# Shaping a minibinder for a bacterial effector binding domain

The target is a protein from Mycoplasmatota that contains a bacterial transcription activator effector binding domain. The sequence used here may be just one domain of it.

Target sequence: MAITLVQLEPRTLACVSDRDETLAFQKLETFLSEAGITPEHRYQNEMVMKKNGVRLALYIKYACVPSGMAKTKEIKVIDLPGGPAMSYRVSEAGYVALMDGDGRGALEEFMKENNLWWDLRQMIALAEPKDENGAVVYDILFPVKRK

The site spans strands, helices and loops. The target's strands supply hydrophobic side chains such as M47, I60 and W117, with L120 and M123 in a loop. Its charged residues include R104, E108 and K112 on a helix, and K145 and K147 near the C-terminus.

Starting binder: DFFEEMIKEIKKLAEEGKFEEVGFEAIFVLFKLYLQIFFGGDDDPKIHKEILEELKEIAKEVEKKKKENGEPYDEDSDQQFAGIDYLEKLLKKN

A model of the two together, with the target as the first chain:
């Protein structure tokens, strides 16, 4: 899958995490419904830890919300300044590999070839699930800057 | 432990003079640490602080070795460790 460089607008994200992915989704959707928000984009990420062969994940769900949105006890709000980002389309297996800390070589080679580094103001990876002929793929955004 | 293994690998890369790889692996650790601090709940902040101190020591070693090798210290290339200051501030707030 190709990596491309895209330009992101500034954005505000409502986000929530849970060990139960369905519950993370439901919490965020309840918040959006109660606020009357239909987000332009939904994203996800996972914090994966492996110990003694056991995979533990914390699932994170994000949604674009209006600027100035107030947080709740369960829903955090972050502001991202935008700017250039790598967009990397991966299969579901590629997404799982990246979340496990594998498969980073393509991103690193693209960064080397294009003289890019991570945008430390935005220490985030935002995966947008897509349907491609009945299969789930992901467009993952990685904020970057010129070296 | 994931962080201990990653720190060990980063130290090895630094000893071998593979400073670009140090940068990539250090940022991966910082990214994981950020998610733990921001989303992880009641994690022990002593562990997070210890990881950040290890990364600081590695950054000092990389700077020293670049100077010894006559290699330029490129503020942009080495900004991967600027994320340490960001995470330290985040830990103090939480």
């Amino acid at each position: 899958m190709a990596i491309t460089l895209v330009q992101l607008e500034p954005r505000t994200l409502a986000c929530v995490s849970d060990r139960d992915e369905t519950l993370a989704f439901q919490k965020l959707e309840t918040f959006l419904s109660e606020a009357g928000i239909t987000p332009e984009h939904r994203y996800q990420n996972e914090m994966v830890m492996k110990k003694n062969g056991v995979r533990l994940a914390l699932y994170i769900k994000y949604a674009c919300v209006p600027s100035g949105m107030a947080k709740t006890k369960e829903i955090k709000v972050i502001d991202l300044p935008g700017g250039p980002a790598m967009s990397y389309r991966v299969s579901e297996a590629g997404y799982v590999a990246l979340m496990d800390g594998d498969g980073r070589g393509a991103l690193e080679e693209f960064m080397k070839e294009n003289n890019l580094w991570w945008d430390l103001r935005q220490m985030i990876a935002l995966a947008e699930p897509k349907d491609e002929n009945g299969a789930v793929v992901y467009d993952i955004l990685f904020p970057v800057k010129r070296k | 432990d994931f962080f201990e293994e990653m720190i060990k690998e980063i130290k090895k890369l630094a000893e071998e003079g593979k400073f670009e790889e140090v940068g990539f692996e250090a940022i991966f650790v910082l990214f994981k640490l950020y998610l733990q601090i921001f989303f992880g709940g009641d994690d022990d902040p002593k562990i997070h602080k210890e990881i950040l101190e290890e990364l600081k020591e590695i950054a000092k070693e990389v700077e020293k070795k670049k100077k010894e090798n006559g290699e330029p210290y490129d503020e942009d290339s080495d900004q991967q460790f600027a994320g340490i200051d960001y995470l330290e501030k985040l830990l103090k707030k939480n």

This helical minibinder has 94 residues and meets the target mainly through helix 2, with help from helices 1 and 4. All structures and binding outcomes here are computed predictions, and none comes from an assay. Each variant edits the best binder so far, called the template, and is compared with it.

## The binder's helices 1, 2 and 4

Is the F2→Y + F28→R + Q80→I variant going to bind the target worse? No, it is predicted to bind better, and it becomes the template. Binder Y2 rests on target M49, as the phenylalanine did. F28 lay against target G101 and R104, and R28 still packs against R104 despite their shared positive charge.

Binder I80 gives up the glutamine's contact with target W117, which binder E75 now touches, while binder K32 loses its hydrogen bond to the backbone of target M99. These contacts offer no clear reason for the gain.

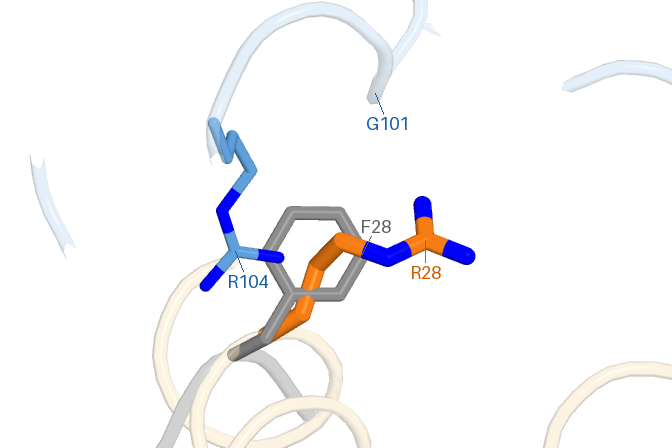
F28→R beside target G101 and R104, with the old side chain gray, the new one orange and the target's residues blue. Throughout, dashed lines are the polar contacts of just the one model drawn; a bond that most other predictions lack is treated as absent in the text.

What's the verdict on Q79→W + A82→M + Y86→W? Strongly unfavourable, with far weaker predicted binding. In the template, Q79 on helix 4 lies against target W117 and L120, A82 grazes L120, and Y86 meets target M123. The variant cannot be placed reliably on the target. Every edit adds bulk, so crowding is plausible, though no single edit can be blamed.

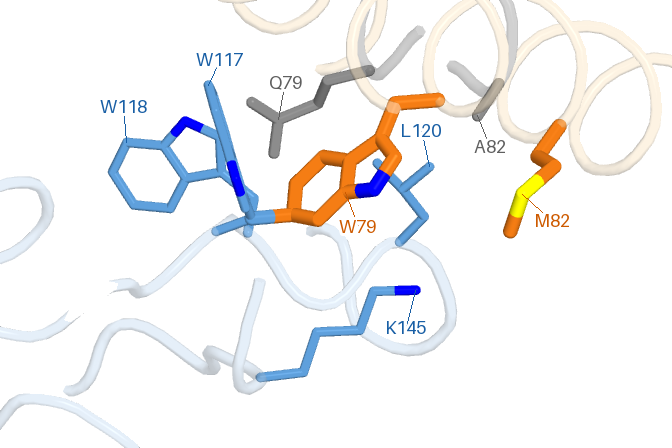
Q79→W + A82→M with target W117, W118, L120 and K145.

Would Y34→T + F38→H help or hurt the interaction? Hurt, according to the prediction. On helix 2, T34 still reaches target M123, as the tyrosine did. F38 packed against target K76 and I78, whereas H38 offers only a backbone hydrogen bond to K76. Binder F31 picks up target I124, but this probably does not make up for the hydrophobic surface removed.

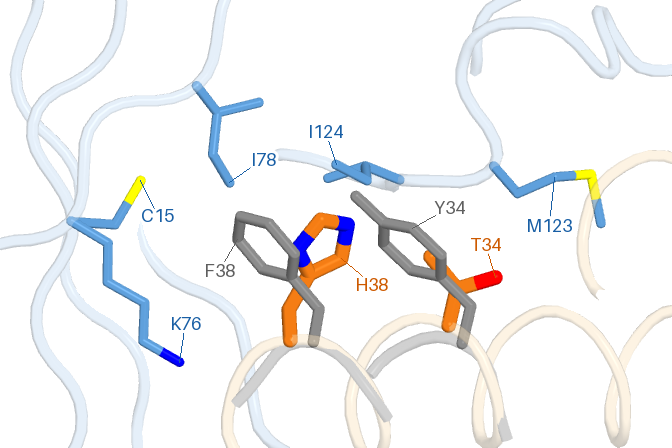
Y34→T + F38→H with target K76, I78, M123 and I124.

If we introduce L35→K + Q79→D + G83→A, should we expect the binder to improve? No, expect a steep decline. The template's L35 sits on target M47 and I60, its Q79 on target W117 and L120, and its G83 just brushes target L120 and M123. No dependable bound arrangement emerges for the variant. Placing a charged lysine on a hydrophobic patch is a likely cost, but the edits are not separated here.

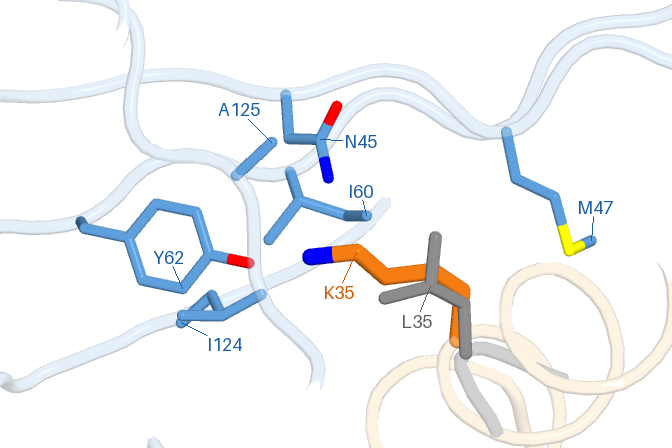
L35→K, with the variant laid onto the template's pose, among target M47, I60, Y62 and I124.

## Around the target's W117 and R104

Is the F24→N + D76→W + Q79→N variant going to bind worse? No, about equally in the prediction, so the template stays. F24 lay along target E108 and K112, while the shorter N24 hardly reaches E108. W76 finds no stable partner where D76 skimmed target K147, and binder E20 slips off K112.

In return, N79 keeps the packing on target W117 and L120 and adds hydrogen bonds to target W117 and K145. Binder I27 and F31 also reach L120, so gains and losses may cancel.

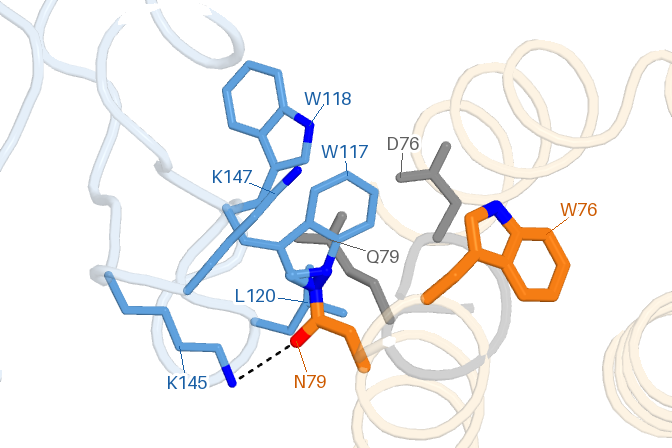
D76→W + Q79→N with target W117, L120, K145 and K147.

What's the verdict on R28→E + F31→W + K32→H? Unfavourable, with weaker predicted binding. E28 turns a like-charge pairing with target R104 into a salt bridge, and W31 adds target F142 to the phenylalanine's contacts with target W118 and M123. H32 stays on target M47 but lacks the lysine's hydrogen bond to the backbone of target V48. That loss, or the bulk at 31, may be responsible. A new salt bridge evidently does not guarantee a better design.

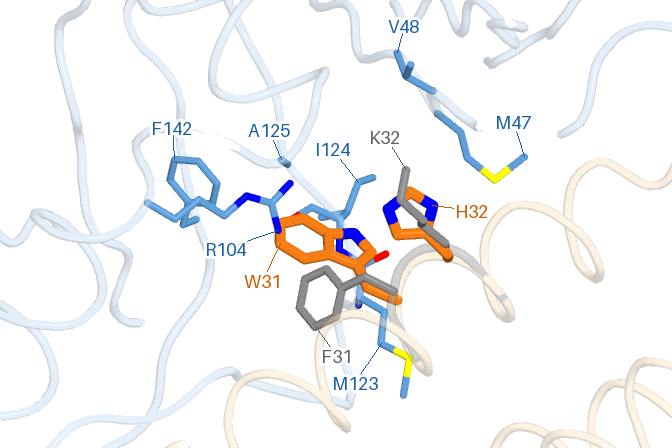
F31→W + K32→H with target M47, V48, R104, M123 and F142.

Would F31→Q + Q79→D help or hurt? Help, by the computation, and both edits enter the template. Q31 trades the ring's packing on target W118 and M123 for a hydrogen bond to target R104, whose side chain is a good donor to an amide oxygen. D79 leaves target L120, stays on target W117 with an added hydrogen bond, and forms a salt bridge with target K145.

Binder F24 and I27 also settle on W117 as binder E75 leaves it, and binder Y34 gains target I124. Q79→D was part of an earlier steep decline, which now points more toward its companions, L35→K and G83→A.

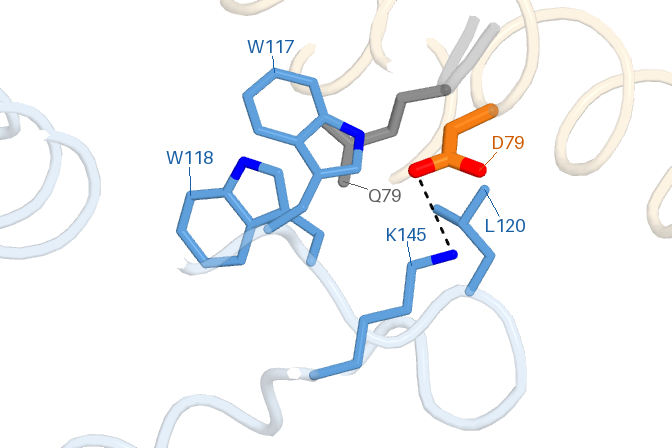
Q79→D with target W117, W118, L120 and K145.

## Along the middle of the binder's helix 2

If we introduce D1→I + L35→G + Q36→L, should we expect improvement? No, expect a decline. Without a side chain, G35 only skims target M47 and L58, where leucine packed against target M47 and I60. Position 36 shifts from M47 to target M49, and I1 loses the aspartate's faint touch on target K51 and N52.

Binder Y34 also leaves target I124, and binder D79 loses its hydrogen bond to target W117. The glycine is a likely culprit, since it removes packing and tends to destabilize helices.

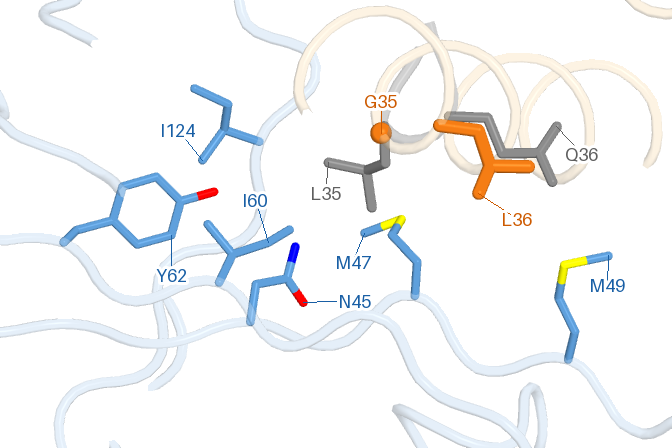
L35→G + Q36→L with target M47, M49, I60 and I124.

Is the I27→V variant going to bind worse? No, better binding is predicted, and V27 joins the template. Isoleucine touched target W117 and W118. Valine, one carbon smaller, keeps both and adds target L120, perhaps by letting the helix seat differently.

Further away, binder D74 gains a salt bridge with target K147, and the charge of binder R28 no longer sits close to that of target R104. The gain comes despite losing binder Y34's contact with target I124 and binder D79's hydrogen bond to W117.

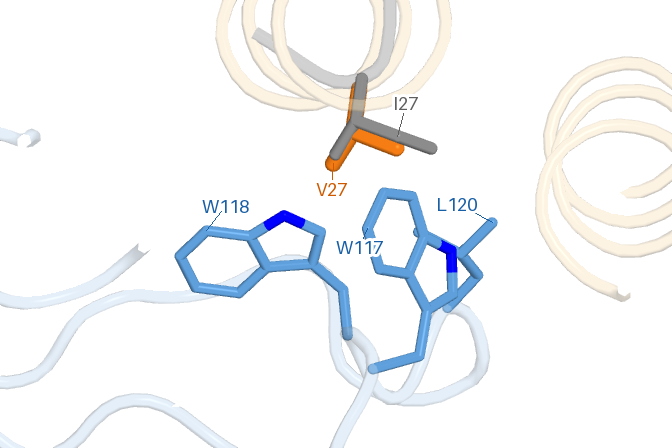
I27→V with target W117, W118 and L120.

What's the verdict on Q31→I + D42→P? Unfavourable, as modelled binding weakens. Isoleucine cannot make the glutamine's hydrogen bond to target R104 and only grazes target M123. In the binder's loop, position 42 swaps a light touch on target R19 for equally light ones on target M47 and K51.

Binder E25 gains a salt bridge with R104, but binder R28 brings its like charge close again, and binder F39 loses target Y62. The result fits a preference for a polar residue at 31, although the proline may contribute.

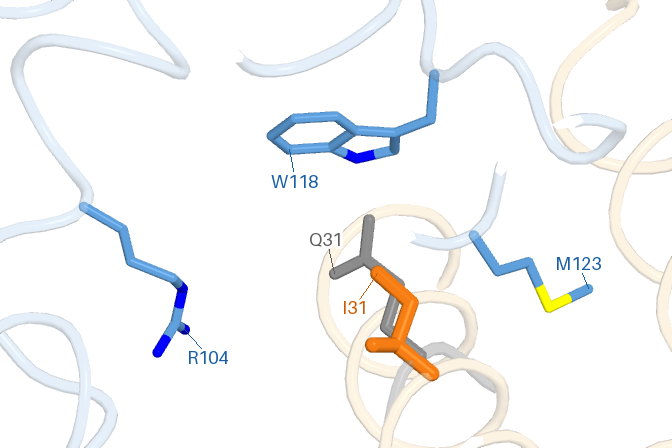
Q31→I with target R104, W118 and M123.

Would G23→L + R28→P + G41→E help or hurt? Neither, really: predicted binding is about the same, and the edits are not kept. L23 packs against target W117, which glycine scarcely reached. E41 gives a previously unengaged loop position a salt bridge with target R19 and contact with target L58.

P28 stays against target R104 but loses the arginine's hydrogen bond to the backbone of target G101. Binder E20 stops packing on target K112, and the bridge from binder D74 to target K147 goes. These losses, and perhaps strain from a proline within a helix, seem to offset the gains.

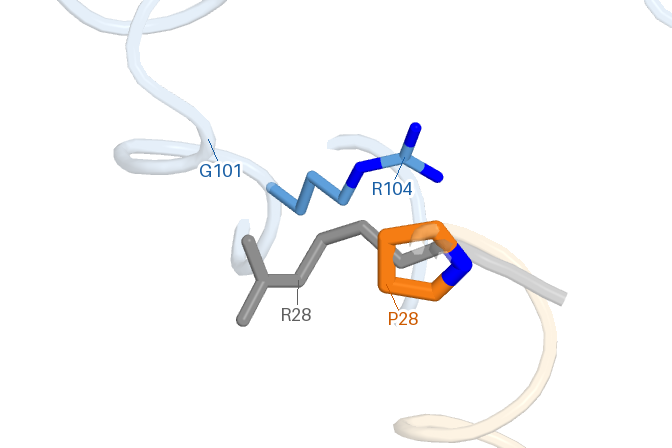
R28→P with target G101 and R104.

## The target's strands around I60

If we introduce D1→W + E20→D + F39→N, should we expect a better binder? No, expect a much poorer one. F39 nestled among target C15, S17, I60, Y62 and K76. The small, polar N39 packs only against I60, with a backbone hydrogen bond to S17. D20 loses the glutamate's packing and salt bridge with target K112, while position 1 merely brushes target K51 either way.

Binder F38 also comes off target K76, and binder D76 off target W117. Removing the ring at 39 plausibly accounts for much of the drop, though the shorter acid at 20 may share the blame.

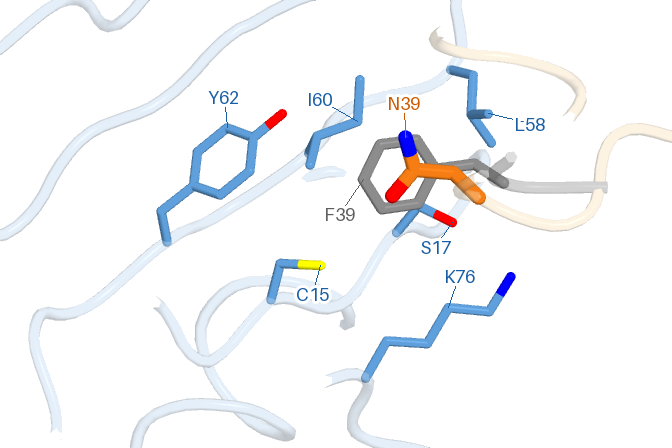
F39→N with target C15, S17, I60, Y62 and K76.

Is the F39→Y variant going to bind worse? Yes, it is predicted to. Tyrosine keeps the packing on target C15, S17, I60 and Y62, and adds a hydrogen bond to Y62 and a backbone one to S17. However, it loses target K76, and binder L35 comes off I60. The only chemical difference is a hydroxyl, which may disturb the fit or cost more to strip of water than it earns.

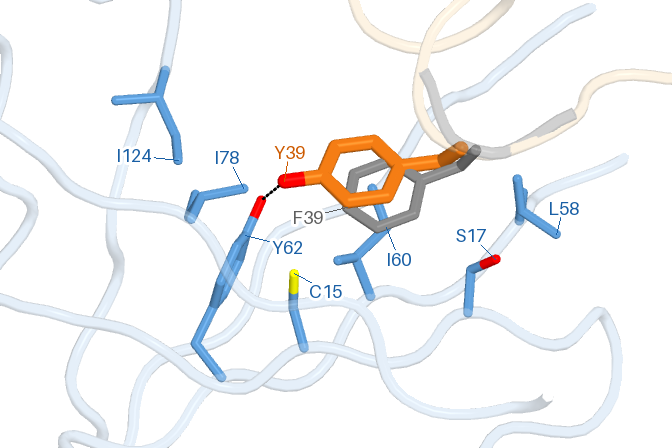
F39→Y with target C15, S17, I60 and Y62.

What's the verdict on D1→Y + L35→W? Very unfavourable, with far weaker computed binding. Position 1 remains at the fringe of target K51. W35 keeps the leucine's partners, target M47 and I60, and extends to target Y62 and I124.

Meanwhile binder F39 loses Y62 and gains target V16, binder D76 leaves target W117, and binder R28 brings its charge near target R104. The large indole probably displaces its neighbours, so extra contacts at one position need not mean a better fit.

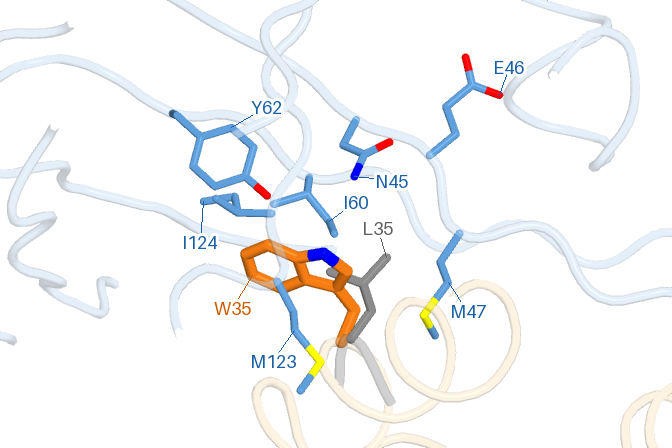
L35→W with target M47, I60, Y62 and I124.

## From the target's E108 to its M47

Would F24→Q help or hurt? Neither, as predicted binding hardly changes, so the template keeps F24. The ring lay against target E108, M111 and W117. Glutamine retains E108 and W117 and adds a hydrogen bond to target W118, while binder E20 stops packing on target K112. An aromatic ring appears to be optional here.

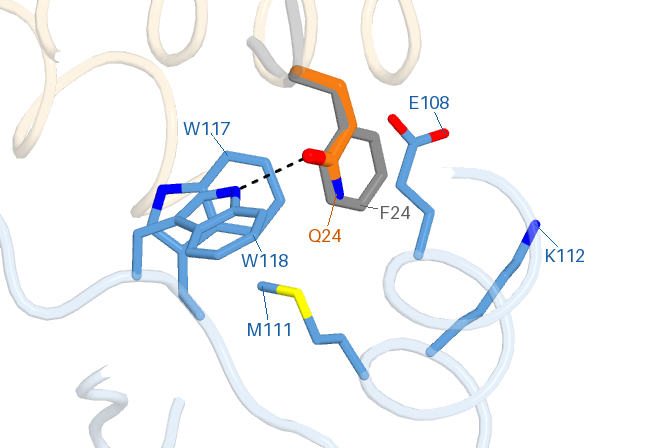
F24→Q with target E108, M111, K112, W117 and W118.

If we introduce L35→A + D74→F, should we expect the binder to improve? No, a decline is expected. A35 still touches target M47 but falls short of target I60, which leucine reached. F74 forfeits the aspartate's salt bridge with target K147 and finds no lasting replacement. Binder Y34 regains target I124, but either loss could outweigh that.

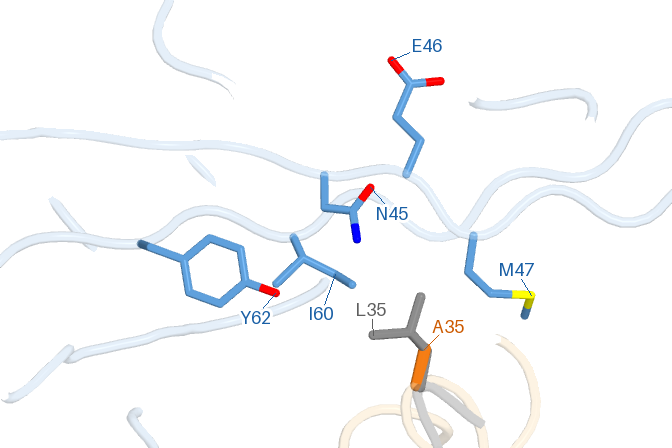
L35→A with target N45, M47, I60 and Y62.

## The whole interface

The best design carries F2→Y + I27→V + F28→R + F31→Q + Q79→D + Q80→I. It is predicted to bind far better than the starting binder, and its interface is modelled with confidence.

Final binder: DYFEEMIKEIKKLAEEGKFEEVGFEAVRVLQKLYLQIFFGGDDDPKIHKEILEELKEIAKEVEKKKKENGEPYDEDSDDIFAGIDYLEKLLKKN

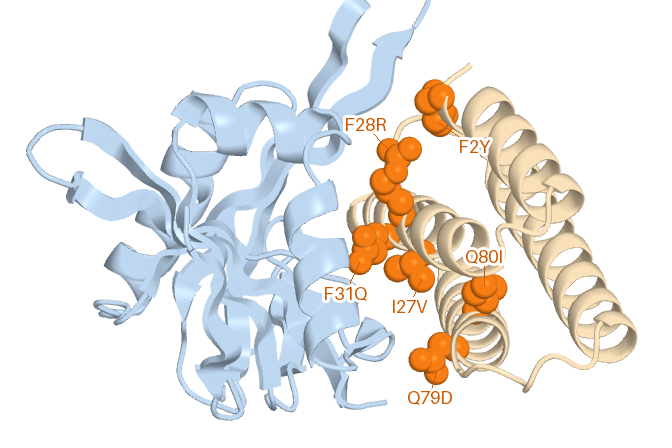
The final complex, with the target pale blue, the binder pale orange and the side chains that differ from the start as orange spheres.

The predictions favour a binder whose helix 2 lays well-sized hydrophobic side chains on the target's strands: leucine at 35 against target M47 and I60, phenylalanine at 38 against target K76 and I78, and phenylalanine at 39 among target C15, I60 and Y62. Even tyrosine is a step down at 39. Every variant that shrinks, enlarges or charges position 35 fares worse, though always alongside other edits.

Against target W117, W118 and L120, valine is favoured over isoleucine at binder position 27, while position 24 accepts phenylalanine or glutamine. The target's basic residues appear to want polar partners. Binder Q31 and D79, which arrive together, meet target R104 and K145 respectively, binder E20 pairs with target K112, and binder D74 and D76 pair with target K147.

The predictions argue against loading helix 4 with several bulky residues, and against giving up snug hydrophobic packing just to gain a hydrogen bond.